Client: The target is pyrin domain-containing protein 1-like, from Latimeria chalumnae.

Target sequence: MDKPIKHILYNILSELTGSEPKTFKWMLQDLKVKDGYRNILKGELEEADKCDLTDLLISYYPGGYAAEVMKNVLDVINKKDLAAKLNEEVQRGVNTSSTAT

Starting binder: SVLRVLERIGRKFKNEFGGEVEVPEVGGQYILLFRVYDEEDDEPIVRIMFIVLKNGKFLRAQIRLDKKLSKERKNRVRKLYKEAKNELKRLN

A model of the two together, with the target as the first chain:
């Protein structure tokens, strides 16, 4: 069970402000994903809060792919600082134990 | 203005093929999104995206067409997509 990745994704989503969450959801419907995966459906996104959205990302893009999808969308909407932060947090989860400070 | 050009292009796609157009503004850029949906599910059969900076610099275009579309319909969409892409490249 990958509680750290779900927490990381939620925290990054929480940093989107203004119209950015709506645009993020729009991009999830359109931006190309790997063969074998689908874009999240419009009906599922329309009423999704940050918790719902995090769950949808992990459900549609298991095995660590959710973070890559999020990074790609953040890049496209020009939130490169958040994309870098996401990548950094994911690398920390892989490389370090829970004792890091 | 860049926004007016994108709005006109969006209307042209919607008038020709139906569907939905959005032109969000984020991160110093405009993104034109055009979709046509299959009536029986929420998955689009046409997806077109253009990204242009507010100063008119063309950054990116993407087209995705579902295999269930006829060859003729795909060609019509591709033609308008190419015309729009070329127009946006000429802005800057």
């Amino acid at each position: 069970m990958d509680k750290p990745i779900k927490h990381i994704l939620y925290n990054i989503l929480s940093e989107l402000t203004g119209s950015e969450p709506k645009t993020f959801k729009w991009m999830l419907q359109d931006l190309k994903v790997k063969d074998g995966y689908r874009n999240i459906l419009k009906g599922e996104l329309e009423e999704a809060d940050k918790c719902d959205l995090t769950d949808l990302l992990i459900s549609y893009y298991p095995g660590g792919y959710a973070a890559e999808v999020m990074k790609n969308v953040l890049d496209v909407i020009n939130k490169k600082d958040l994309a870098a932060k996401l990548n950094e947090e994911v690398q920390r989860g892989v490389n370090t134990s829970s004792t890091a400070t | 203005s860049v926004l007016r050009v994108l709005e006109r292009i969006g209307r042209k796609f919607k008038n020709e093929f139906g569907g939905e157009v959005e032109v969000p503004e984020v991160g110093g850029q405009y993104i034109l999104l055009f979709r046509v949906y299959d009536e029986e599910d929420d998955e689009p059969i046409v997806r077109i995206m253009f990204i242009v900076l507010k100063n008119g610099k063309f950054l990116r275009a993407q087209i995705r067409l579902d295999k269930k579309l006829s060859k003729e319909r795909k060609n019509r969409v591709r033609k308008l997509y190419k015309e729009a892409k070329n127009e946006l490249k000429r802005l800057n």

Consultant: Every structure here, and every gain, loss or lack of change, is a computed estimate rather than a measurement.

Client: What happens with D42W and I51M in the binder?

Consultant: They are predicted to destabilize the complex greatly, so the starting design remains our reference. The binder's Asp42, in a loop, lies against target Leu41 and Lys42 and hydrogen-bonds to the Gly43 backbone, while Ile51 on strand 3 grazes target Val76. The mutant cannot be placed reliably on the target, so neither mutation can be singled out.

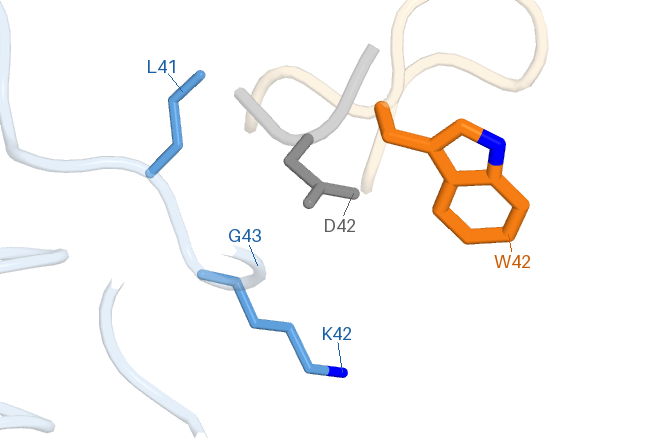
D42W, overlaid on the reference pose, with the old side chain gray, the new one orange, and target Leu41, Lys42 and Gly43 blue. Here and below, any dashes link polar atoms that lie close in one sampled model; only those that persist from model to model count as bonds in the text.

Client: What about Q29F, I31V and Q62H?

Consultant: Computed binding goes down sharply, and the reference stands. On strand 2, Gln29 hydrogen-bonds to the backbone of target Val76, and Ile31 rests on target Met27. Gln62 on strand 4 bonds to the target backbone at Asp30 and Lys32. Losing both glutamine amides may be costly, but the mutant has no dependable pose to show it.

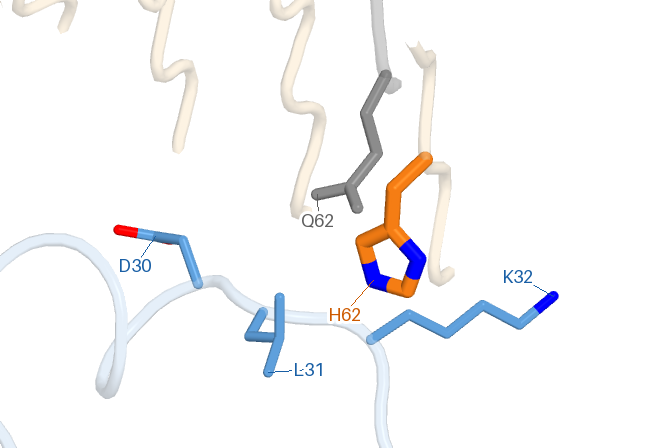
Q62H beside target Asp30, Leu31 and Lys32.

Client: And E22L with L59R?

Consultant: That is a predicted gain, and the mutant becomes the reference. Leu59 on strand 4 has no lasting contact, whereas arginine hydrogen-bonds to the backbone of target Asp75 and Val76 and forms a salt bridge with Asp75, despite the like charge of target Lys80 nearby. On strand 1, Leu22 meets target Trp26 as glutamate does, but offers the ring a more hydrophobic partner. Either mutation could contribute.

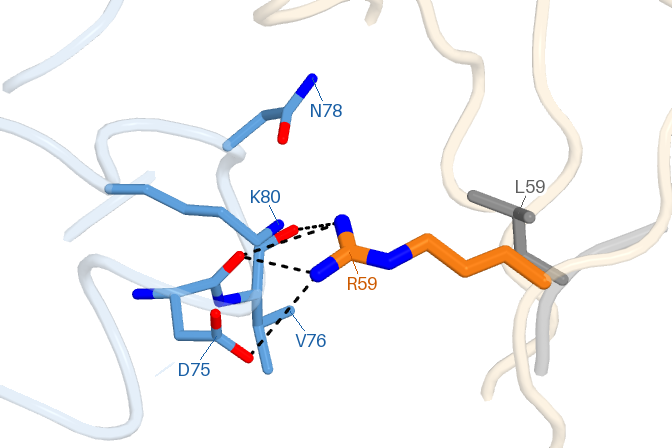
L59R with target Asp75, Val76, Asn78 and Lys80.

Client: How do L53M and R60F fare on that background?

Consultant: They are predicted to stabilize the complex, and both are kept. Arg60 on strand 4 only brushes target Leu31 and Val76, while phenylalanine settles against Leu31, plausibly a better match for this hydrophobic spot. Met53 on strand 3 just reaches target Asn78, where leucine has no regular partner. The binder's Met49 also gains contact with target Asp30 and Leu31, and Arg59 with target Val76.

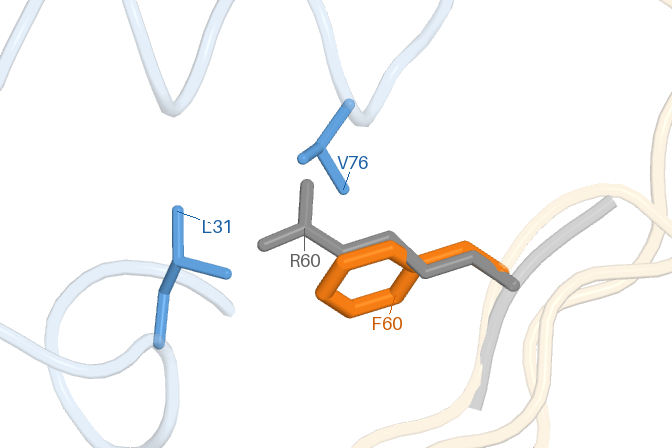
R60F near target Leu31 and Val76.

Client: What do D42E and R64W do?

Consultant: They bring a large predicted loss and are dropped. Arg64 on strand 4 hydrogen-bonds to target Asn39 and the backbone of Asp30 and Leu31, and leans on Lys32. Tryptophan keeps only the Lys32 contact, and Glu42 skims target Leu41 and Gly43. The binder's Ile63 gains a backbone bond to Lys32, but its Arg47 loses a salt bridge to Asp30. The lost polar network is a likely cause.

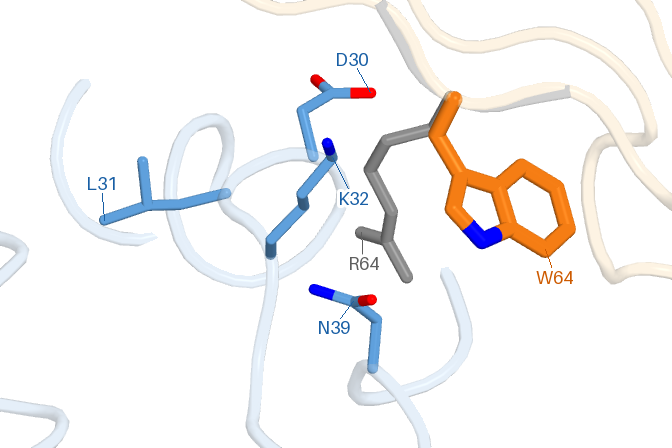
R64W with target Asp30, Leu31, Lys32 and Asn39.

Client: How about I31Y and Q62L?

Consultant: This mutant is less likely to bind, by the model, so the reference holds. Tyr31 retains the contact with target Met27, adds Ile77 and hydrogen-bonds to the Val76 and Ile77 backbone. However, Leu62 cannot make glutamine's bonds to target Asp30 and Lys32, and the binder's Gln29 loses its bond to Val76. Those losses may outweigh what tyrosine adds.

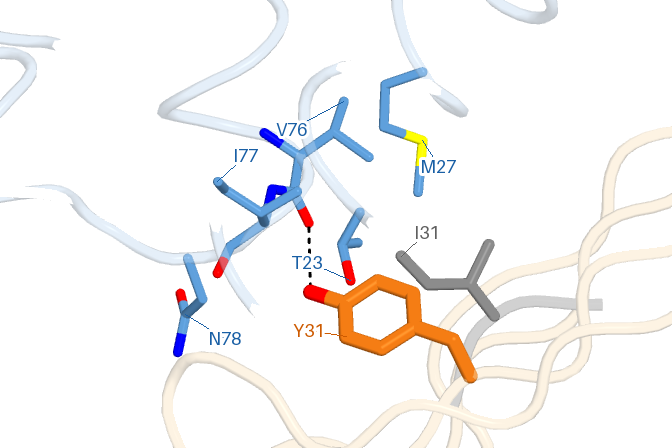
I31Y among target Thr23, Met27, Val76, Ile77 and Asn78.

Client: What comes of I51T, I63L and E72S?

Consultant: Computed binding goes up, making this the new reference. Thr51 touches target Val76 more lightly than isoleucine does, and positions 63 on strand 4 and 72 on helix 2 have no persistent contact before or after. Elsewhere, the binder's Ile31, Arg59 and Phe60 gain contact with target Ile77, Asn78 and Val76, respectively, while some other packing is lost. The interface may settle differently, but the mutated residues' own contacts do not explain the gain.

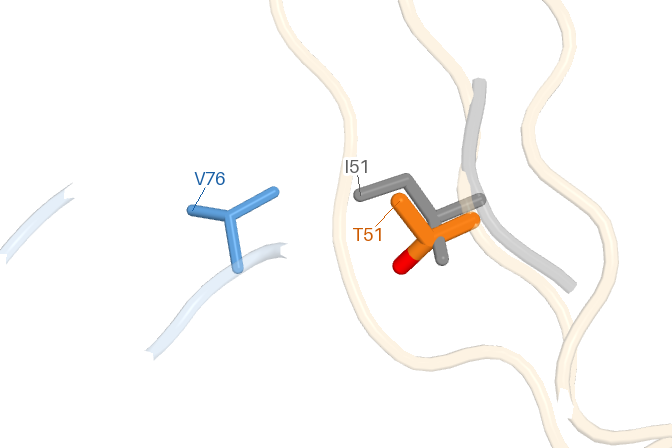
I51T next to target Val76.

Client: And F34L, R64W and K68R?

Consultant: The set is predicted to be deleterious and is not kept. Trp64 holds none of arginine's contacts, the binder's Arg47 again loses its salt bridge to target Asp30, and Arg35 loses its bond to the backbone of target Trp26. Positions 34 on strand 2 and 68 in a loop stay off the target, so suspicion falls on R64W.

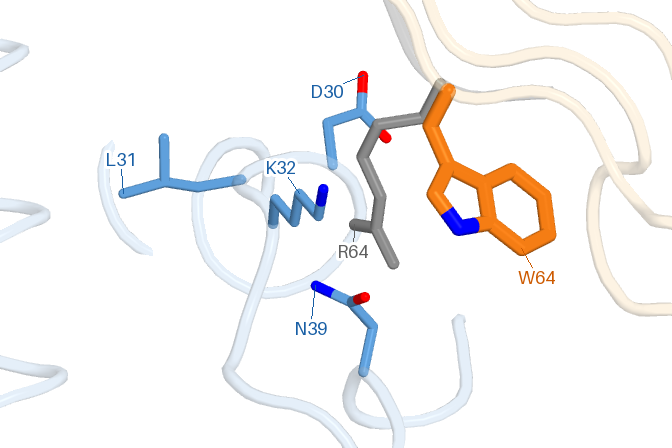
R64W alongside target Asp30, Leu31, Lys32 and Asn39.

Client: What is the effect of K12R, L33M and K82N?

Consultant: It is predicted to be neutral, leaving the reference in place. Leu33 on strand 2 sits against target Met27, and the longer methionine reaches Trp26 too. The binder's Pro24 loses its own contact with Trp26, so this may be an even trade. Helix positions 12 and 82 do not engage the target.

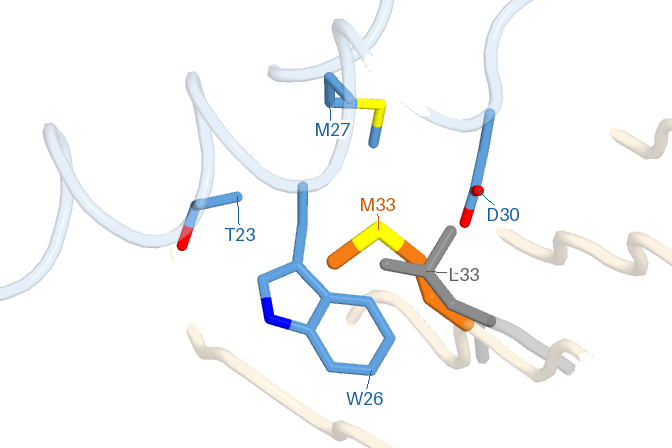
L33M with target Thr23, Trp26, Met27 and Asp30.

Client: How does D42E do with K85L?

Consultant: Computed binding stays about level, and neither is adopted. Glu42 still lies against target Leu41 but lacks aspartate's bond to the Gly43 backbone, which suggests that bond is dispensable. Position 85 on helix 2 is outside the interface.

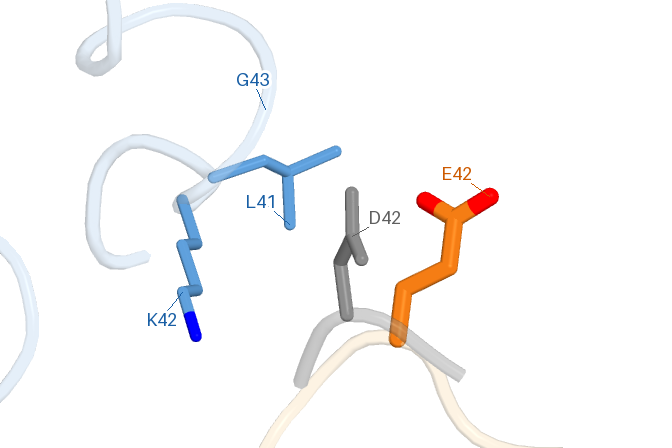
D42E beside target Leu41, Lys42 and Gly43.

Client: And E39P with D42E?

Consultant: There is no clear predicted gain or loss, so the reference is unchanged. Loop position 39 has no stable target contact as either residue. Glu42 loses the bond to target Gly43 and only grazes Leu41, apparently at little cost.

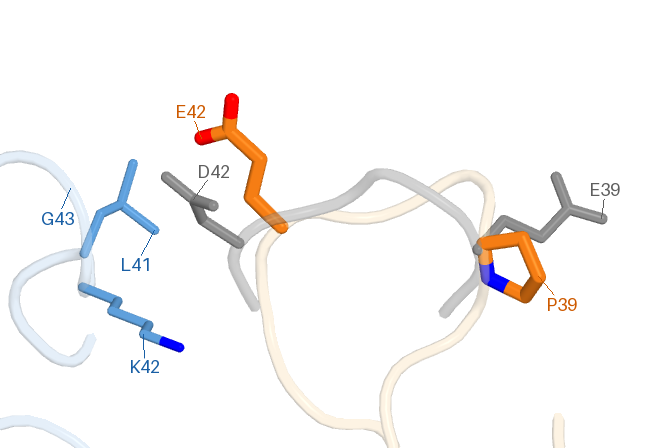
D42E and E39P with target Leu41, Lys42 and Gly43.

Client: What if E40Y accompanies D42E?

Consultant: The mutant is about as likely to bind, by the model, and is set aside. Tyr40 finds no partner on the target, like the loop glutamate it replaces, and Glu42 again just brushes target Leu41. This tolerance of D42E points to R64W as the trouble in their earlier pairing.

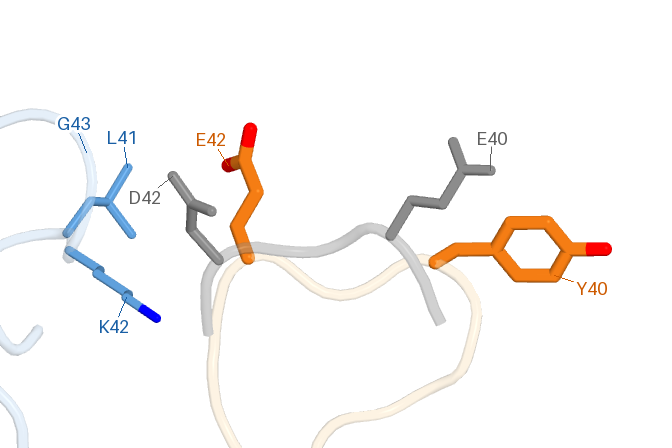
D42E and E40Y near target Leu41, Lys42 and Gly43.

Client: What about L33M, E40Y and D42E together?

Consultant: They are predicted to be neutral, and the reference stays. Met33 again adds contact with target Trp26 as the binder's Pro24 gives it up. Tyr40 remains unengaged, and Glu42 loosens from target Leu41 while its neighbor Glu43 moves against that residue. The contacts seem merely to be redistributed.

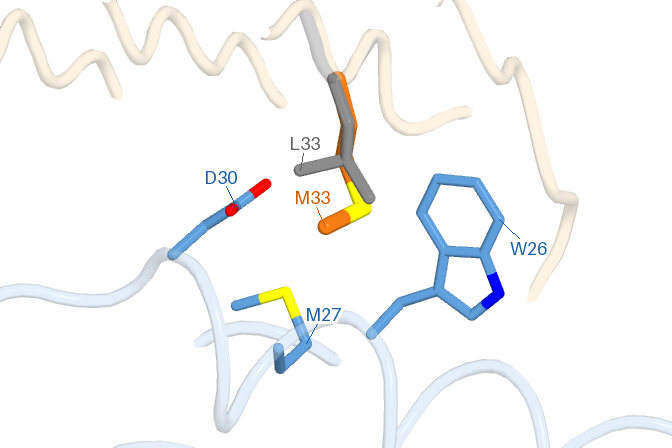
L33M beside target Trp26, Met27 and Asp30.

Client: How do E20M, Y37Q and Q62I compare with the reference?

Consultant: They are predicted to destabilize the complex severely and are discarded. Methionine cannot form the salt bridge from Glu20, on strand 1, to target Lys42. Nor can isoleucine replace the bonds from Gln62 to the target backbone. Tyr37 on strand 2 has only glancing contact with target Gln29 and Lys42. No trustworthy pose emerges, so blaming the lost polar groups is an inference.

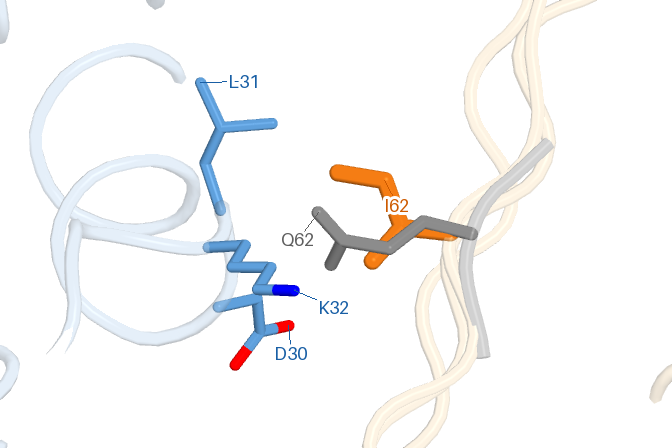
Q62I, overlaid on the reference pose, with target Asp30, Leu31 and Lys32.

Client: And D42E with K79R?

Consultant: Computed binding hardly moves, and the reference is retained. Glu42 keeps the contact with target Leu41 without the Gly43 bond. K79R preserves a positive charge on helix 2, where neither residue engages the target.

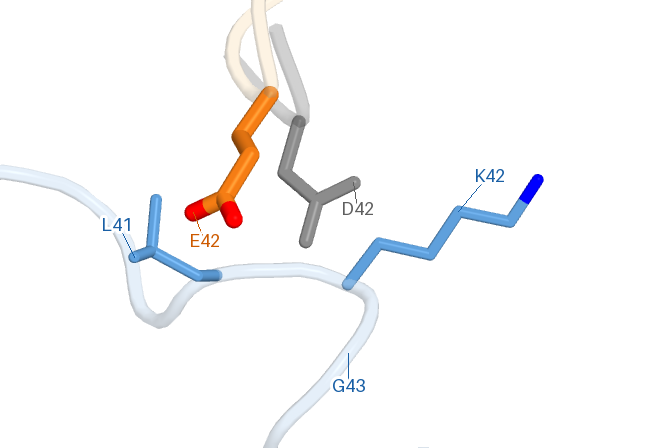
D42E with target Leu41, Lys42 and Gly43.

Client: What follows from E25D, F60N and R64K?

Consultant: The predicted loss is large, and none is carried forward. In the reference, loop residue Glu25 only skims target Ser19, while Phe60 covers target Leu31 and Val76. Asparagine lacks that hydrophobic surface, and lysine keeps the charge of Arg64 without its branched array of hydrogen-bond donors. Either could matter, but the mutant's placement is too uncertain to tell.

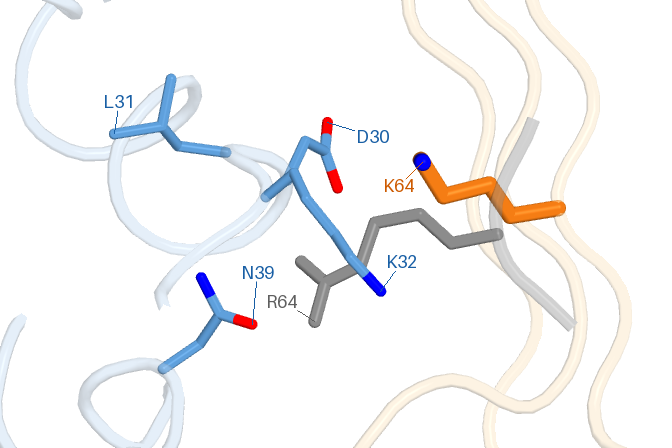
R64K near target Asp30, Leu31, Lys32 and Asn39.

Client: What about F60L with R64W?

Consultant: The pair is predicted to be strongly deleterious, so the reference stands. Neither new side chain keeps a steady hold on the target. Leucine is hydrophobic but may be too small to span target Leu31 and Val76, though its effect cannot be separated from that of Trp64. The binder's Arg47 also loses its salt bridge to target Asp30, and Met49 shifts from target Asp30 and Leu31 to Val76.

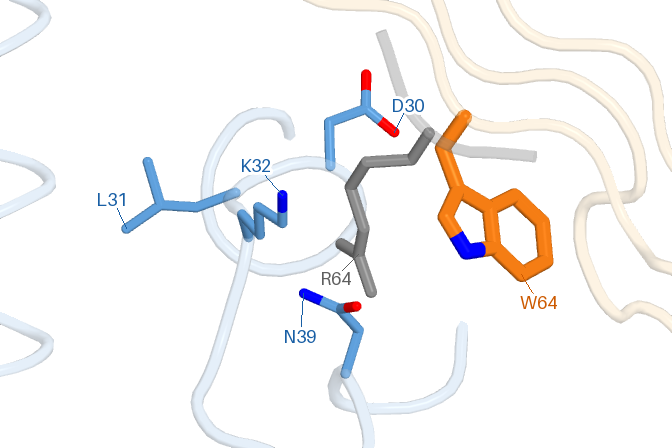
R64W beside target Asp30, Leu31, Lys32 and Asn39.

Client: And E20D, M49Y and R59H?

Consultant: This mutant is far less likely to bind, by the model, and is not kept. The shorter Asp20 loses the salt bridge to target Lys42. His59 still touches target Asn78 but no longer bonds to the Asp75 and Val76 backbone. On strand 3, Tyr49 keeps target Met27 but exchanges Asp30 and Leu31 for Val76, and the binder's Phe60 loses Leu31, perhaps crowded by the new ring. Any of the three may contribute.

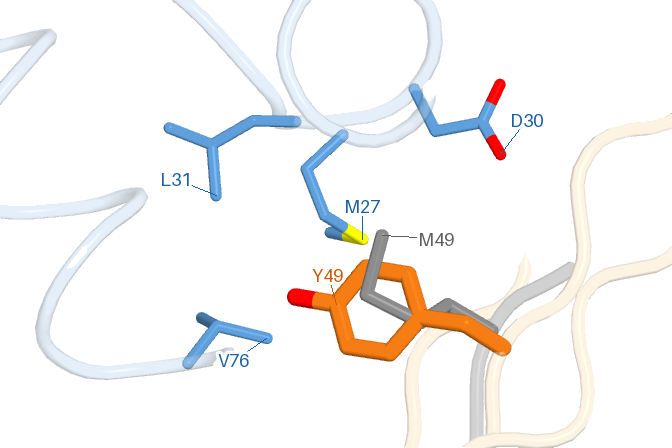
M49Y among target Met27, Asp30, Leu31 and Val76.

Client: Which design is best overall?

Consultant: The one carrying E22L, I51T, L53M, L59R, R60F, I63L and E72S. It shows a large predicted gain over the start, and its interface is modelled with confidence.

Final binder: SVLRVLERIGRKFKNEFGGEVLVPEVGGQYILLFRVYDEEDDEPIVRIMFTVMKNGKFRFAQLRLDKKLSKSRKNRVRKLYKEAKNELKRLN

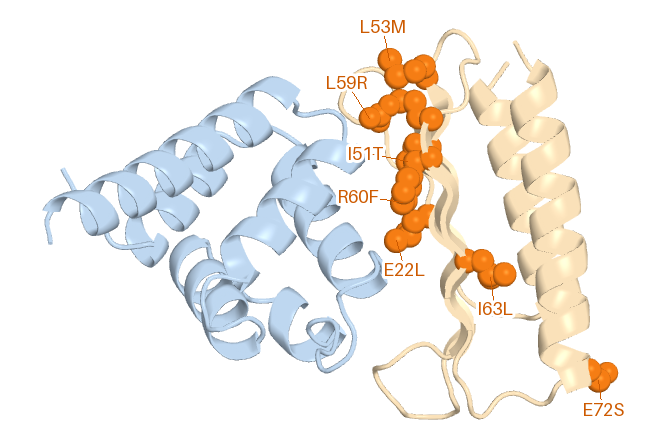
The final complex, with the target pale blue, the binder pale orange and side chains that differ from the start as orange spheres.

Client: So what does this target want from a binder?

Consultant: The predictions favor a sheet whose long polar side chains reach the target's backbone. On strand 4, Gln62 and Arg64 bond to the target's Asp30 to Lys32 stretch, and Arg59 to target Asp75 and Val76, with Gln29 on strand 2 also bonding to Val76. Complementary charges accompany them: the binder's Arg35 and Arg47 pair with target Asp30, Glu20 with target Lys42, and Glu43 with target Arg38.

They also favor hydrophobic cover, with the binder's Phe60 on target Leu31 and Val76, Met49 and Leu33 on target Met27, Ile31 on target Ile77, and Leu22 on target Trp26. Methionine at binder position 33 and glutamate at 42 appear tolerated, without benefit.

The clearest thing to avoid is tryptophan at 64, since every mutant carrying it shows a predicted loss. So does every mutant that replaces Gln62, Phe60 or Glu20. The mutations come in groups, so individual roles remain inferences, but the predictions favor adding hydrophobic contact while keeping the bonds to the target's backbone intact.